Student: An asparagine on a helix of the target, called Cytoplasmic protein, from Lactobacillales, stands out for its hydrogen bonds to this antibody Fv's backbone.

Target: MEKVTVKKRQVIQVEGTGKEKNLAFANALNQIHNRVLKEKDDVIVRIEPLDIQIIRAEQETFTERFLFFFLPRTRADYRVLLDVEVEITLIEMEMIPFVEKRVSDPNGLPIPFSKKKRVHKEAN

Starting design: VH: QVQLQESGPGLVKPSETLSLTCAVSGYSISDGAIWGWIRQPPGKGLEWIGSITILGITDYNPSLKSRVTISVDTSKNQFSLKLSSVTAADTAVYYCAGVLVNGDPGWNWGQGTLVTVSS VL: QSVLTQPPSVSAAPGQKVTISCSGSSSNIGGYSVSWYQQLPGTAPKRLIYDDDERPSGIPDRFSGSKSGTSATLGITGLQTGDEADYYCGTWDGFLTTVFGGGTKLEIK

Co-folded model of the target and the binder:
């Protein structure tokens, strides 16, 4: 019948670092859920990565040094900057046609500034 | 100081689904790099079951893949394991584990919980 | 059947030194850093070495790690009876895939 979900696409830029290549990548991808643009009341059902474009991928290497001596240690840090195209499945709350149904007062007493006192923020 | 604690039934009947939850405390699960499950049959070594990221990307041990589901619930700061169609061979101590963003790429282990599949 | 190969056991006297090998391939040890885990009897594994040769805070410097090609080695000097445990190497073998060695039982005689 009527579907209630909407699919939208965004390109979200994320950055991640880590001591392994896979960890830098995982850390970057884990930032996507914090970066999705949506209306305040919308509900995210699913985020699906569709494509990943690597903007930068760096392996930073350095030799550790102590004050009076060199210790011959080579370490690497990995850093990635990604553009990730995602498909976001949303429920847009403003598009839901809530129908008003008048009922008896459920508690019989005034409830100052309650959610019931404020008509449900629905479009009829 | 991250702590991980497994919970779930210690006894599961053959052919049923083993279901475990890992509660993460002292750390937001959303800030972890990778979360996973590892098991150890009595007297045997460690076996990786699978891993999951916060976005829901998973990878599973090929020998278990058809029976395993790992999921994350960020609102409860938990992740979970389901292993379907269990047999006595699935009797093991089950560990949840996480890889954190602090530059230590190894696993941080939970306490472990023994799950026995009675025959 | 473990993906990484470790000896099943090693033994040495207190105060001595032991090494534990971990052999893998280019897709795991050759491409990713190695971690070592200590599992005392009846307990969960504990991080002992990460990033091939780094020690977490609280791990004494008599524990050391190294890697060459597709093999890794855990070294333990000044052996104490409290070191009697199982030792596992572990690493990545892909984006989310972890592989472990079969474990090495250290006995102090």
């Amino acid at each position: 019948m009527e579907k209630v979900t909407v699919k939208k696409r965004q390109v979200i830029q994320v950055e991640g670092t880590g001591k392994e290549k896979n960890l830098a990548f995982a850390n970057a991808l884990n930032q996507i859920h914090n970066r999705v643009l949506k209306e305040k009341d919308d509900v995210i059902v699913r985020i699906e990565p569709l494509d990943i474009q690597i903007i930068r991928a760096e392996q930073e290497t350095f030799t550790e040094r102590f004050l009076f001596f060199f210790l011959p240690r080579t370490r690497a840090d990995y850093r990635v900057l990604l553009d990730v195209e995602v498909e976001i499945t949303l429920i847009e709350m403003e598009m839901i046609p809530f129908v008003e149904k008048r009922v008896s007062d459920p508690n019989g007493l005034p409830i100052p500034f309650s959610k019931k006192k404020r008509v449900h923020k629905e479009a009829n | 100081q991250v702590q991980l604690q497994e919970s779930g039934p210690g006894l599961v009947k053959p052919s049923e689904t083993l279901s475990l939850t890992c509660a993460v405390s002292g750390y937001s699960i959303s800030d972890g790099a990778i979360w996973g499950w590892i098991r150890q049959p009595p007297g045997k070594g460690l076996e990786w079951i699978g891993s999951i990221t916060i976005l829901g990307i998973t990878d599973y041990n090929p020998s278990l893949k058809s029976r395993v589901t790992i999921s994350v619930d960020t609102s409860k700061n938990q992740f979970s394991l389901k292993l379907s169609s269990v047999t006595a061979a699935d009797t093991a101590v089950y560990y949840c584990a996480g890889v954190l963003v602090n530059g230590d790429p190894g696993w941080n282990w939970g306490q472990g919980t023994l799950v026995t599949v009675s025959s | 059947q473990s993906v990484l190969t470790q000896p099943p056991s090693v033994s040495a006297a207190p105060g001595q030194k032991v090494t534990i090998s971990c052999s893998g391939s280019s897709s795991n040890i050759g491409g990713y850093s190695v971690s070592w885990y200590q599992q005392l009897p009846g307990t969960a594994p504990k991080r002992l070495i990460y990033d091939d040769d780094e020690r977490p805070s609280g791990i004494p410097d008599r524990f050391s790690g190294s890697k060459s090609g597709t093999s890794a080695t855990l070294g333990i000097t000044g052996l104490q009876t409290g070191d009697e445990a199982d030792y596992y190497c572990g690493t990545w073998d892909g984006f989310l895939t972890t592989v472990f060695g079969g474990g090495t039982k250290l006995e102090i005689k």

How is the site held?

Tutor: Structures and outcomes here are model predictions, so experiments might show something different. Numbering runs sequentially along each chain. That asparagine, target Asn30, bonds to VH Gly32, Ala33 and Ile54. VL Phe95 rests on the same helix, VL Ser33 bonds to target Glu20, and VL Asp53 and Glu54 pair with target Arg75. Each step starts from the parent, the best design so far.

Student: Would VH Pro105→Val with VL Phe95→Ser hurt binding?

Tutor: Yes, it's predicted to hurt badly. In the parent, the proline touches target Lys19, and the phenylalanine covers target Asn22, Phe25 and Ala26. The variant has no reliable pose, so lost ring packing is only a plausible cause.

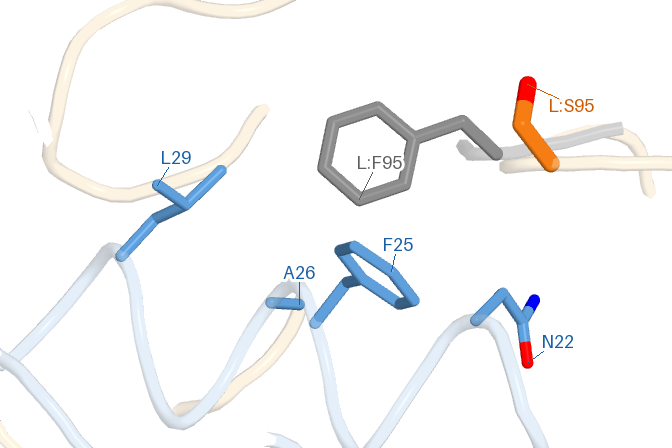
VL Phe95→Ser, with the old side chain gray, the new one orange, and target Asn22, Phe25, Ala26 and Leu29 blue. Throughout, dashed lines are the polar contacts of just the one model drawn; only those that persist from model to model count as bonds in the text.

Student: What should VL Glu54→Asp with VL Phe95→Ser do to target engagement?

Tutor: Probably weaken it greatly. VL Glu54 forms a salt bridge with target Arg75 near the like-charged target Glu64, and the new contacts are uncertain. Both steps share VL Phe95→Ser, which casts suspicion on it without isolating it.

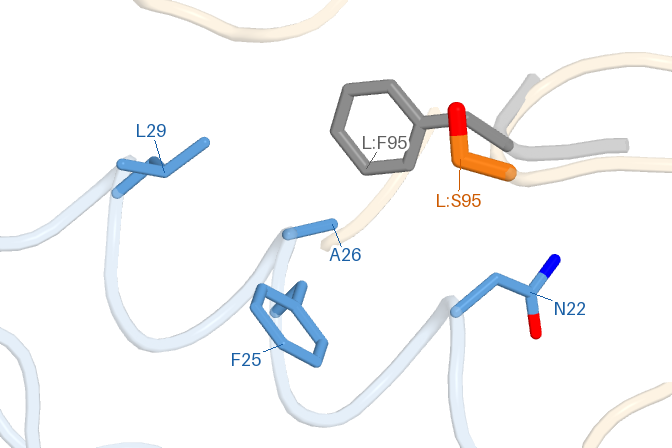
VL Phe95→Ser beside target Asn22, Phe25, Ala26 and Leu29.

Student: Is a variant with VH Ser30→Gly, Ile54→Leu and Gly103→Asp plus VL Tyr32→Leu stronger or weaker than the parent?

Tutor: Much weaker, by prediction. VH Ile54 lies against target Asn30 and His33, and VL Tyr32 against target Glu20 and Asn22, while the other two make little contact. Losing the tyrosine ring may matter, but no dependable pose shows it.

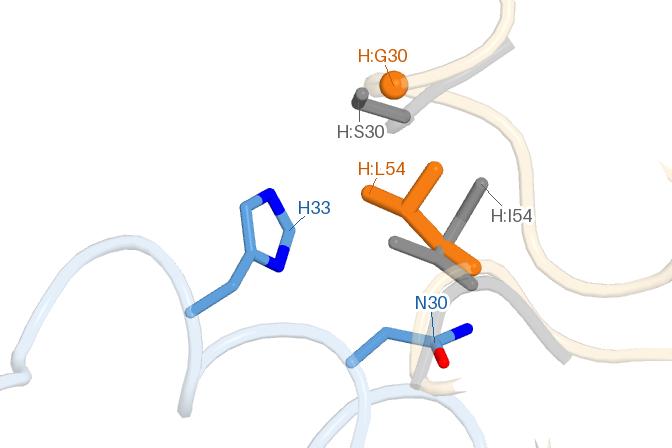
VH Ile54→Leu and Ser30→Gly, overlaid on the parent's pose, near target Asn30 and His33.

Student: In which direction do VH Ile34→Gln and Pro105→Lys push binding?

Tutor: Downward, as modelled. The isoleucine meets target Leu23 and Ala26, a nonpolar patch that may suit glutamine poorly, and the new lysine could repel target Lys19. Both are inferences, since the variant cannot be placed confidently.

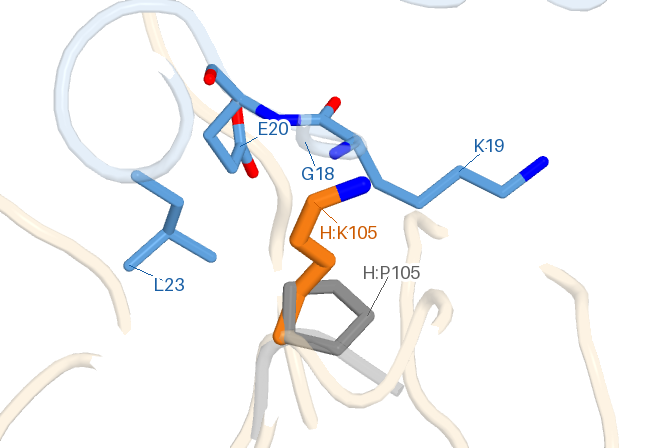
VH Pro105→Lys, overlaid on the parent's pose, near target Gly18, Lys19, Glu20 and Leu23.

Student: Would VH Ser30→Glu and Gly32→Arg with VL Ser33→Leu and Gly94→Ala hurt how the antibody sticks?

Tutor: Yes, a large loss is predicted. VL Ser33 bonds to target Glu20 partly through a hydroxyl, which leucine lacks. VH Gly32 bonds to target Asn30, while the others only graze the target. Without a settled pose, the cause stays open.

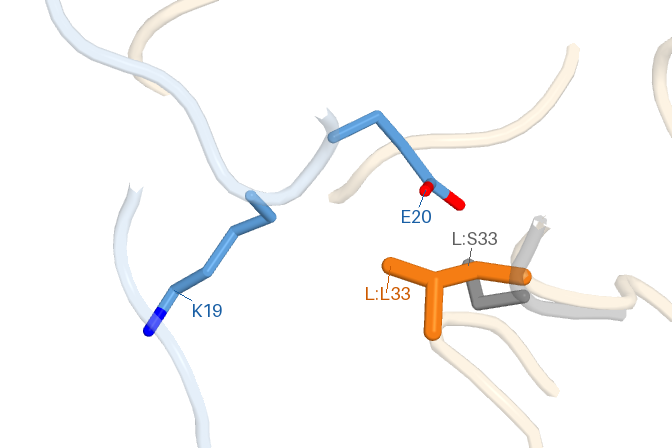
VL Ser33→Leu, overlaid on the parent's pose, near target Lys19 and Glu20.

Student: Predict the consequence of VH Gly103→Trp and Pro105→Glu with VL Ser33→Lys and Glu54→Gln.

Tutor: Probably weaker engagement. These remove the hydroxyl serving target Glu20 and a charge paired with target Arg75, while adding bulk and charge to the VH loop. Where the new side chains land is unclear.

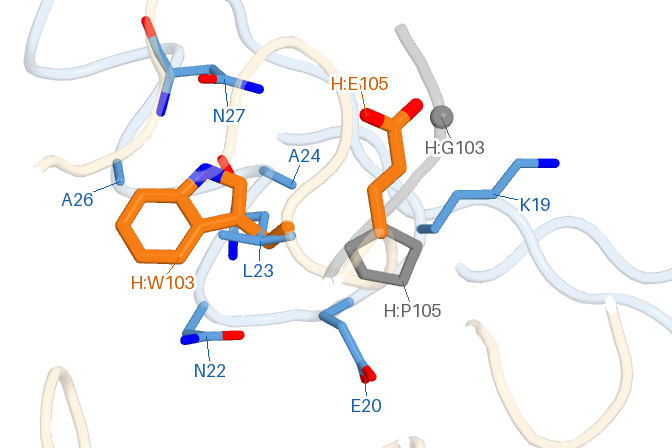
VH Gly103→Trp and Pro105→Glu, overlaid on the parent's pose, near target Lys19, Glu20, Leu23 and Asn27.

Student: Do VH Thr53→Ile and Leu55→Ile make a stronger binder or a weaker one?

Tutor: A stronger one, by prediction, and it becomes the parent. The threonine only brushes target Asn30, whereas VH Ile53 rests on target Leu29. VH Ile55 also reaches Leu29, giving up target Ile47 but keeping Ile32 and Pro49. Covering that leucine with nonpolar side chains likely helps, though neither mutation is tested alone.

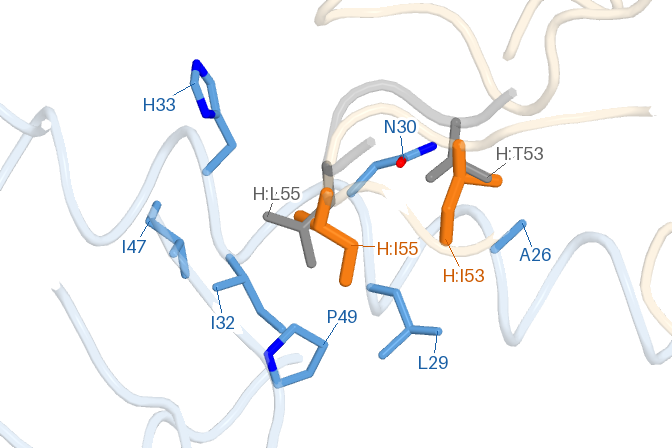
VH Thr53→Ile and Leu55→Ile among target Leu29, Asn30, Ile32, Ile47 and Pro49.

Student: Which way do VH Ile53→Tyr and VL Asp52→Glu push binding?

Tutor: Sharply downward, in the prediction, with no trustworthy pose. The aspartate has no steady contact, so my guess is that tyrosine is too bulky where isoleucine meets target Leu29.

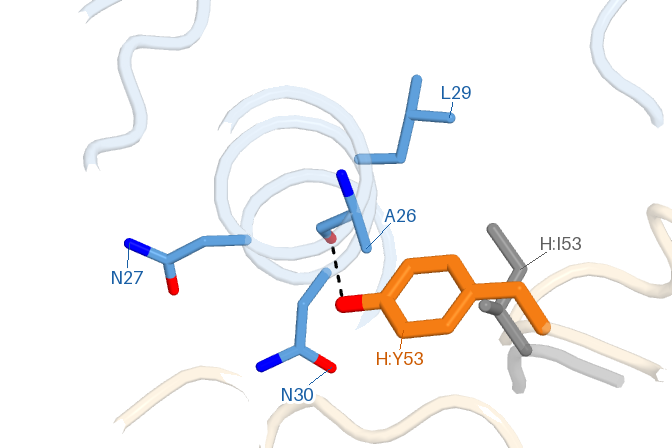
VH Ile53→Tyr beside target Ala26, Asn27, Leu29 and Asn30.

Student: Would VH Gly32→Gln with VL Asp51→Glu hurt?

Tutor: No, no real effect is expected, so the parent stays. The glutamine loses glycine's backbone bond to target Asn30. VL position 51 switches its salt bridge from target Lys19 to Arg75, and VL Glu54 gains one with target Arg73. Gains and losses may cancel.

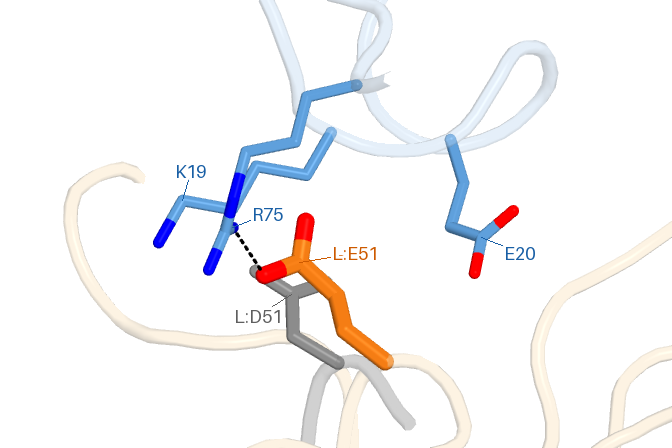
VL Asp51→Glu beside target Lys19, Glu20 and Arg75.

Student: What do you predict for VH Gly32→Thr with VL Asp51→Gly?

Tutor: Probably no change in engagement, and neither is kept. The backbone bond to target Asn30 and the salt bridge to target Lys19 go, but so does an acid near target Glu20, and that relief may compensate.

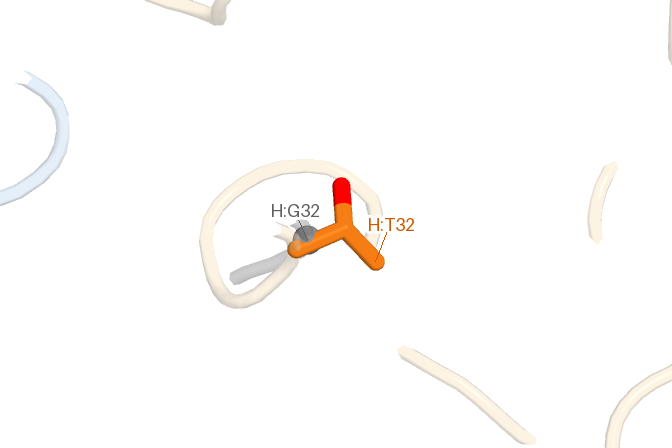
VH Gly32→Thr, with no target residue close enough to draw.

Student: Is the variant with VH Pro105→Thr and VL Gly31→Asp stronger or weaker?

Tutor: Stronger, as computed, and both carry forward. In this parent the proline has no steady contact, while threonine lies against target Glu20 and Leu23. VL position 31 only skims target Glu20 and Lys21 either way. Threonine looks the likelier contributor, though the pair is not separated.

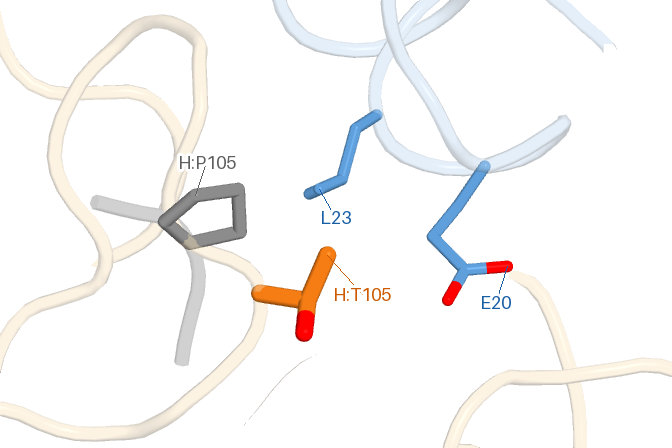
VH Pro105→Thr beside target Glu20 and Leu23.

Student: Where do VH Ser30→Ile and Ile54→Leu with VL Asp51→Glu and Asp93→Glu move binding?

Tutor: Upward, by prediction, giving a new parent. VL Glu51 trades a salt bridge to target Lys19 for a salt bridge and backbone hydrogen bond with target Arg75. VH Leu54 keeps isoleucine's contacts, VH Ile30 now grazes target His33 and Asn34, and VL Glu93 makes no steady contact. VL Asp51→Glu also appears in a neutral step, so it cannot simply take the credit.

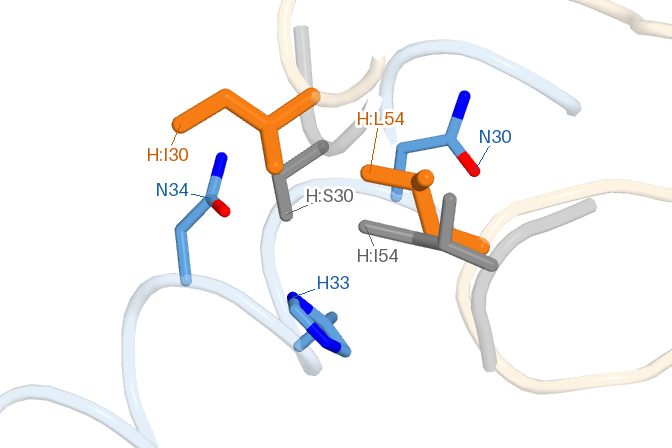
VH Ile54→Leu and Ser30→Ile beside target Asn30, His33 and Asn34.

Student: Would VH Leu54→Phe with VL Ser33→Arg hurt?

Tutor: Yes, it's predicted to hurt greatly. Phenylalanine still touches target Asn30 and His33, but VH positions 54 and 32 lose their backbone bonds to Asn30. Arginine reaches the backbone of target Lys19 and Ala76, yet drops serine's side-chain bond to target Glu20 and brings positive charge near target Arg75. Either mutation could be responsible.

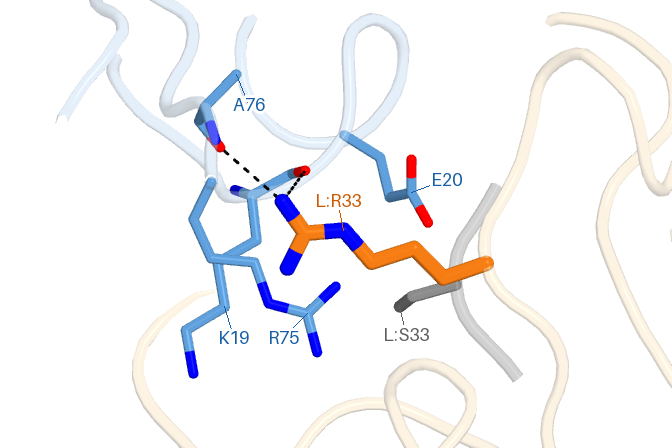
VL Ser33→Arg beside target Lys19, Glu20, Arg75 and Ala76.

Student: Predict the consequence of VL Glu51→Gly and Phe95→Leu.

Tutor: Probably weaker engagement. Glycine gives up the bonds to target Arg75, and leucine keeps target Asn22 and Phe25 but misses Ala26 and Leu29, which the ring reaches. Both losses may count.

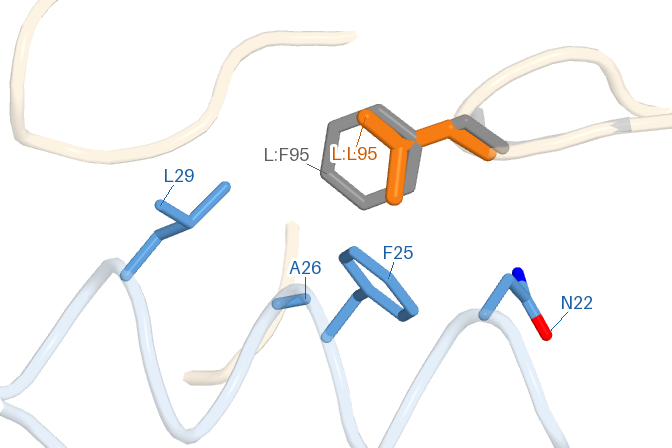
VL Phe95→Leu beside target Asn22, Phe25, Ala26 and Leu29.

Student: Which design is best overall?

Tutor: The one carrying VH Ser30→Ile, Thr53→Ile, Ile54→Leu, Leu55→Ile and Pro105→Thr with VL Gly31→Asp, Asp51→Glu and Asp93→Glu. It is predicted to bind far better than the start, with moderate confidence in its interface.

Final design: VH: QVQLQESGPGLVKPSETLSLTCAVSGYSIIDGAIWGWIRQPPGKGLEWIGSIILIGITDYNPSLKSRVTISVDTSKNQFSLKLSSVTAADTAVYYCAGVLVNGDTGWNWGQGTLVTVSS VL: QSVLTQPPSVSAAPGQKVTISCSGSSSNIGDYSVSWYQQLPGTAPKRLIYEDDERPSGIPDRFSGSKSGTSATLGITGLQTGDEADYYCGTWEGFLTTVFGGGTKLEIK

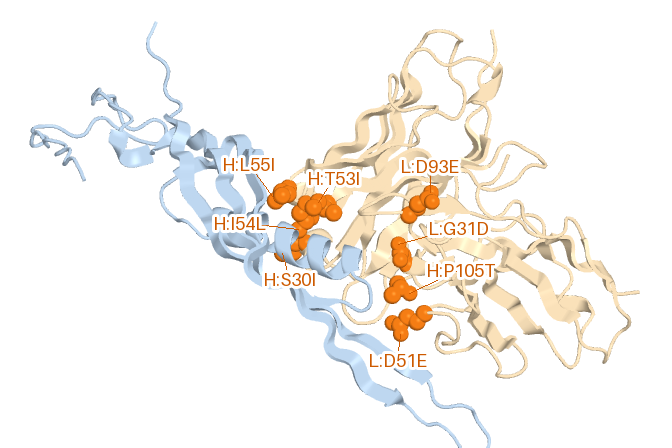
The final complex, with the target pale blue, the binder pale orange, and side chains that differ from the start as orange spheres.

Student: So what does this target want?

Tutor: Along the helix, the predictions favor aliphatic side chains: VH Ile34 on target Leu23 and Ala26, VH Ile53 and Ile55 on target Leu29, and VH Leu54 with its backbone bonded to target Asn30. They also favor an aromatic ring at VL 95, over target Phe25. Near target Glu20 they prefer small polar residues, VL Ser33 and VH Thr105, and toward target Arg73 and Arg75, acids at VL 51, 53 and 54.

Although the mutations all come in combinations, the predictions argue against shrinking VL Phe95, enlarging VL Ser33, or placing aromatic rings at VH 53 and 54.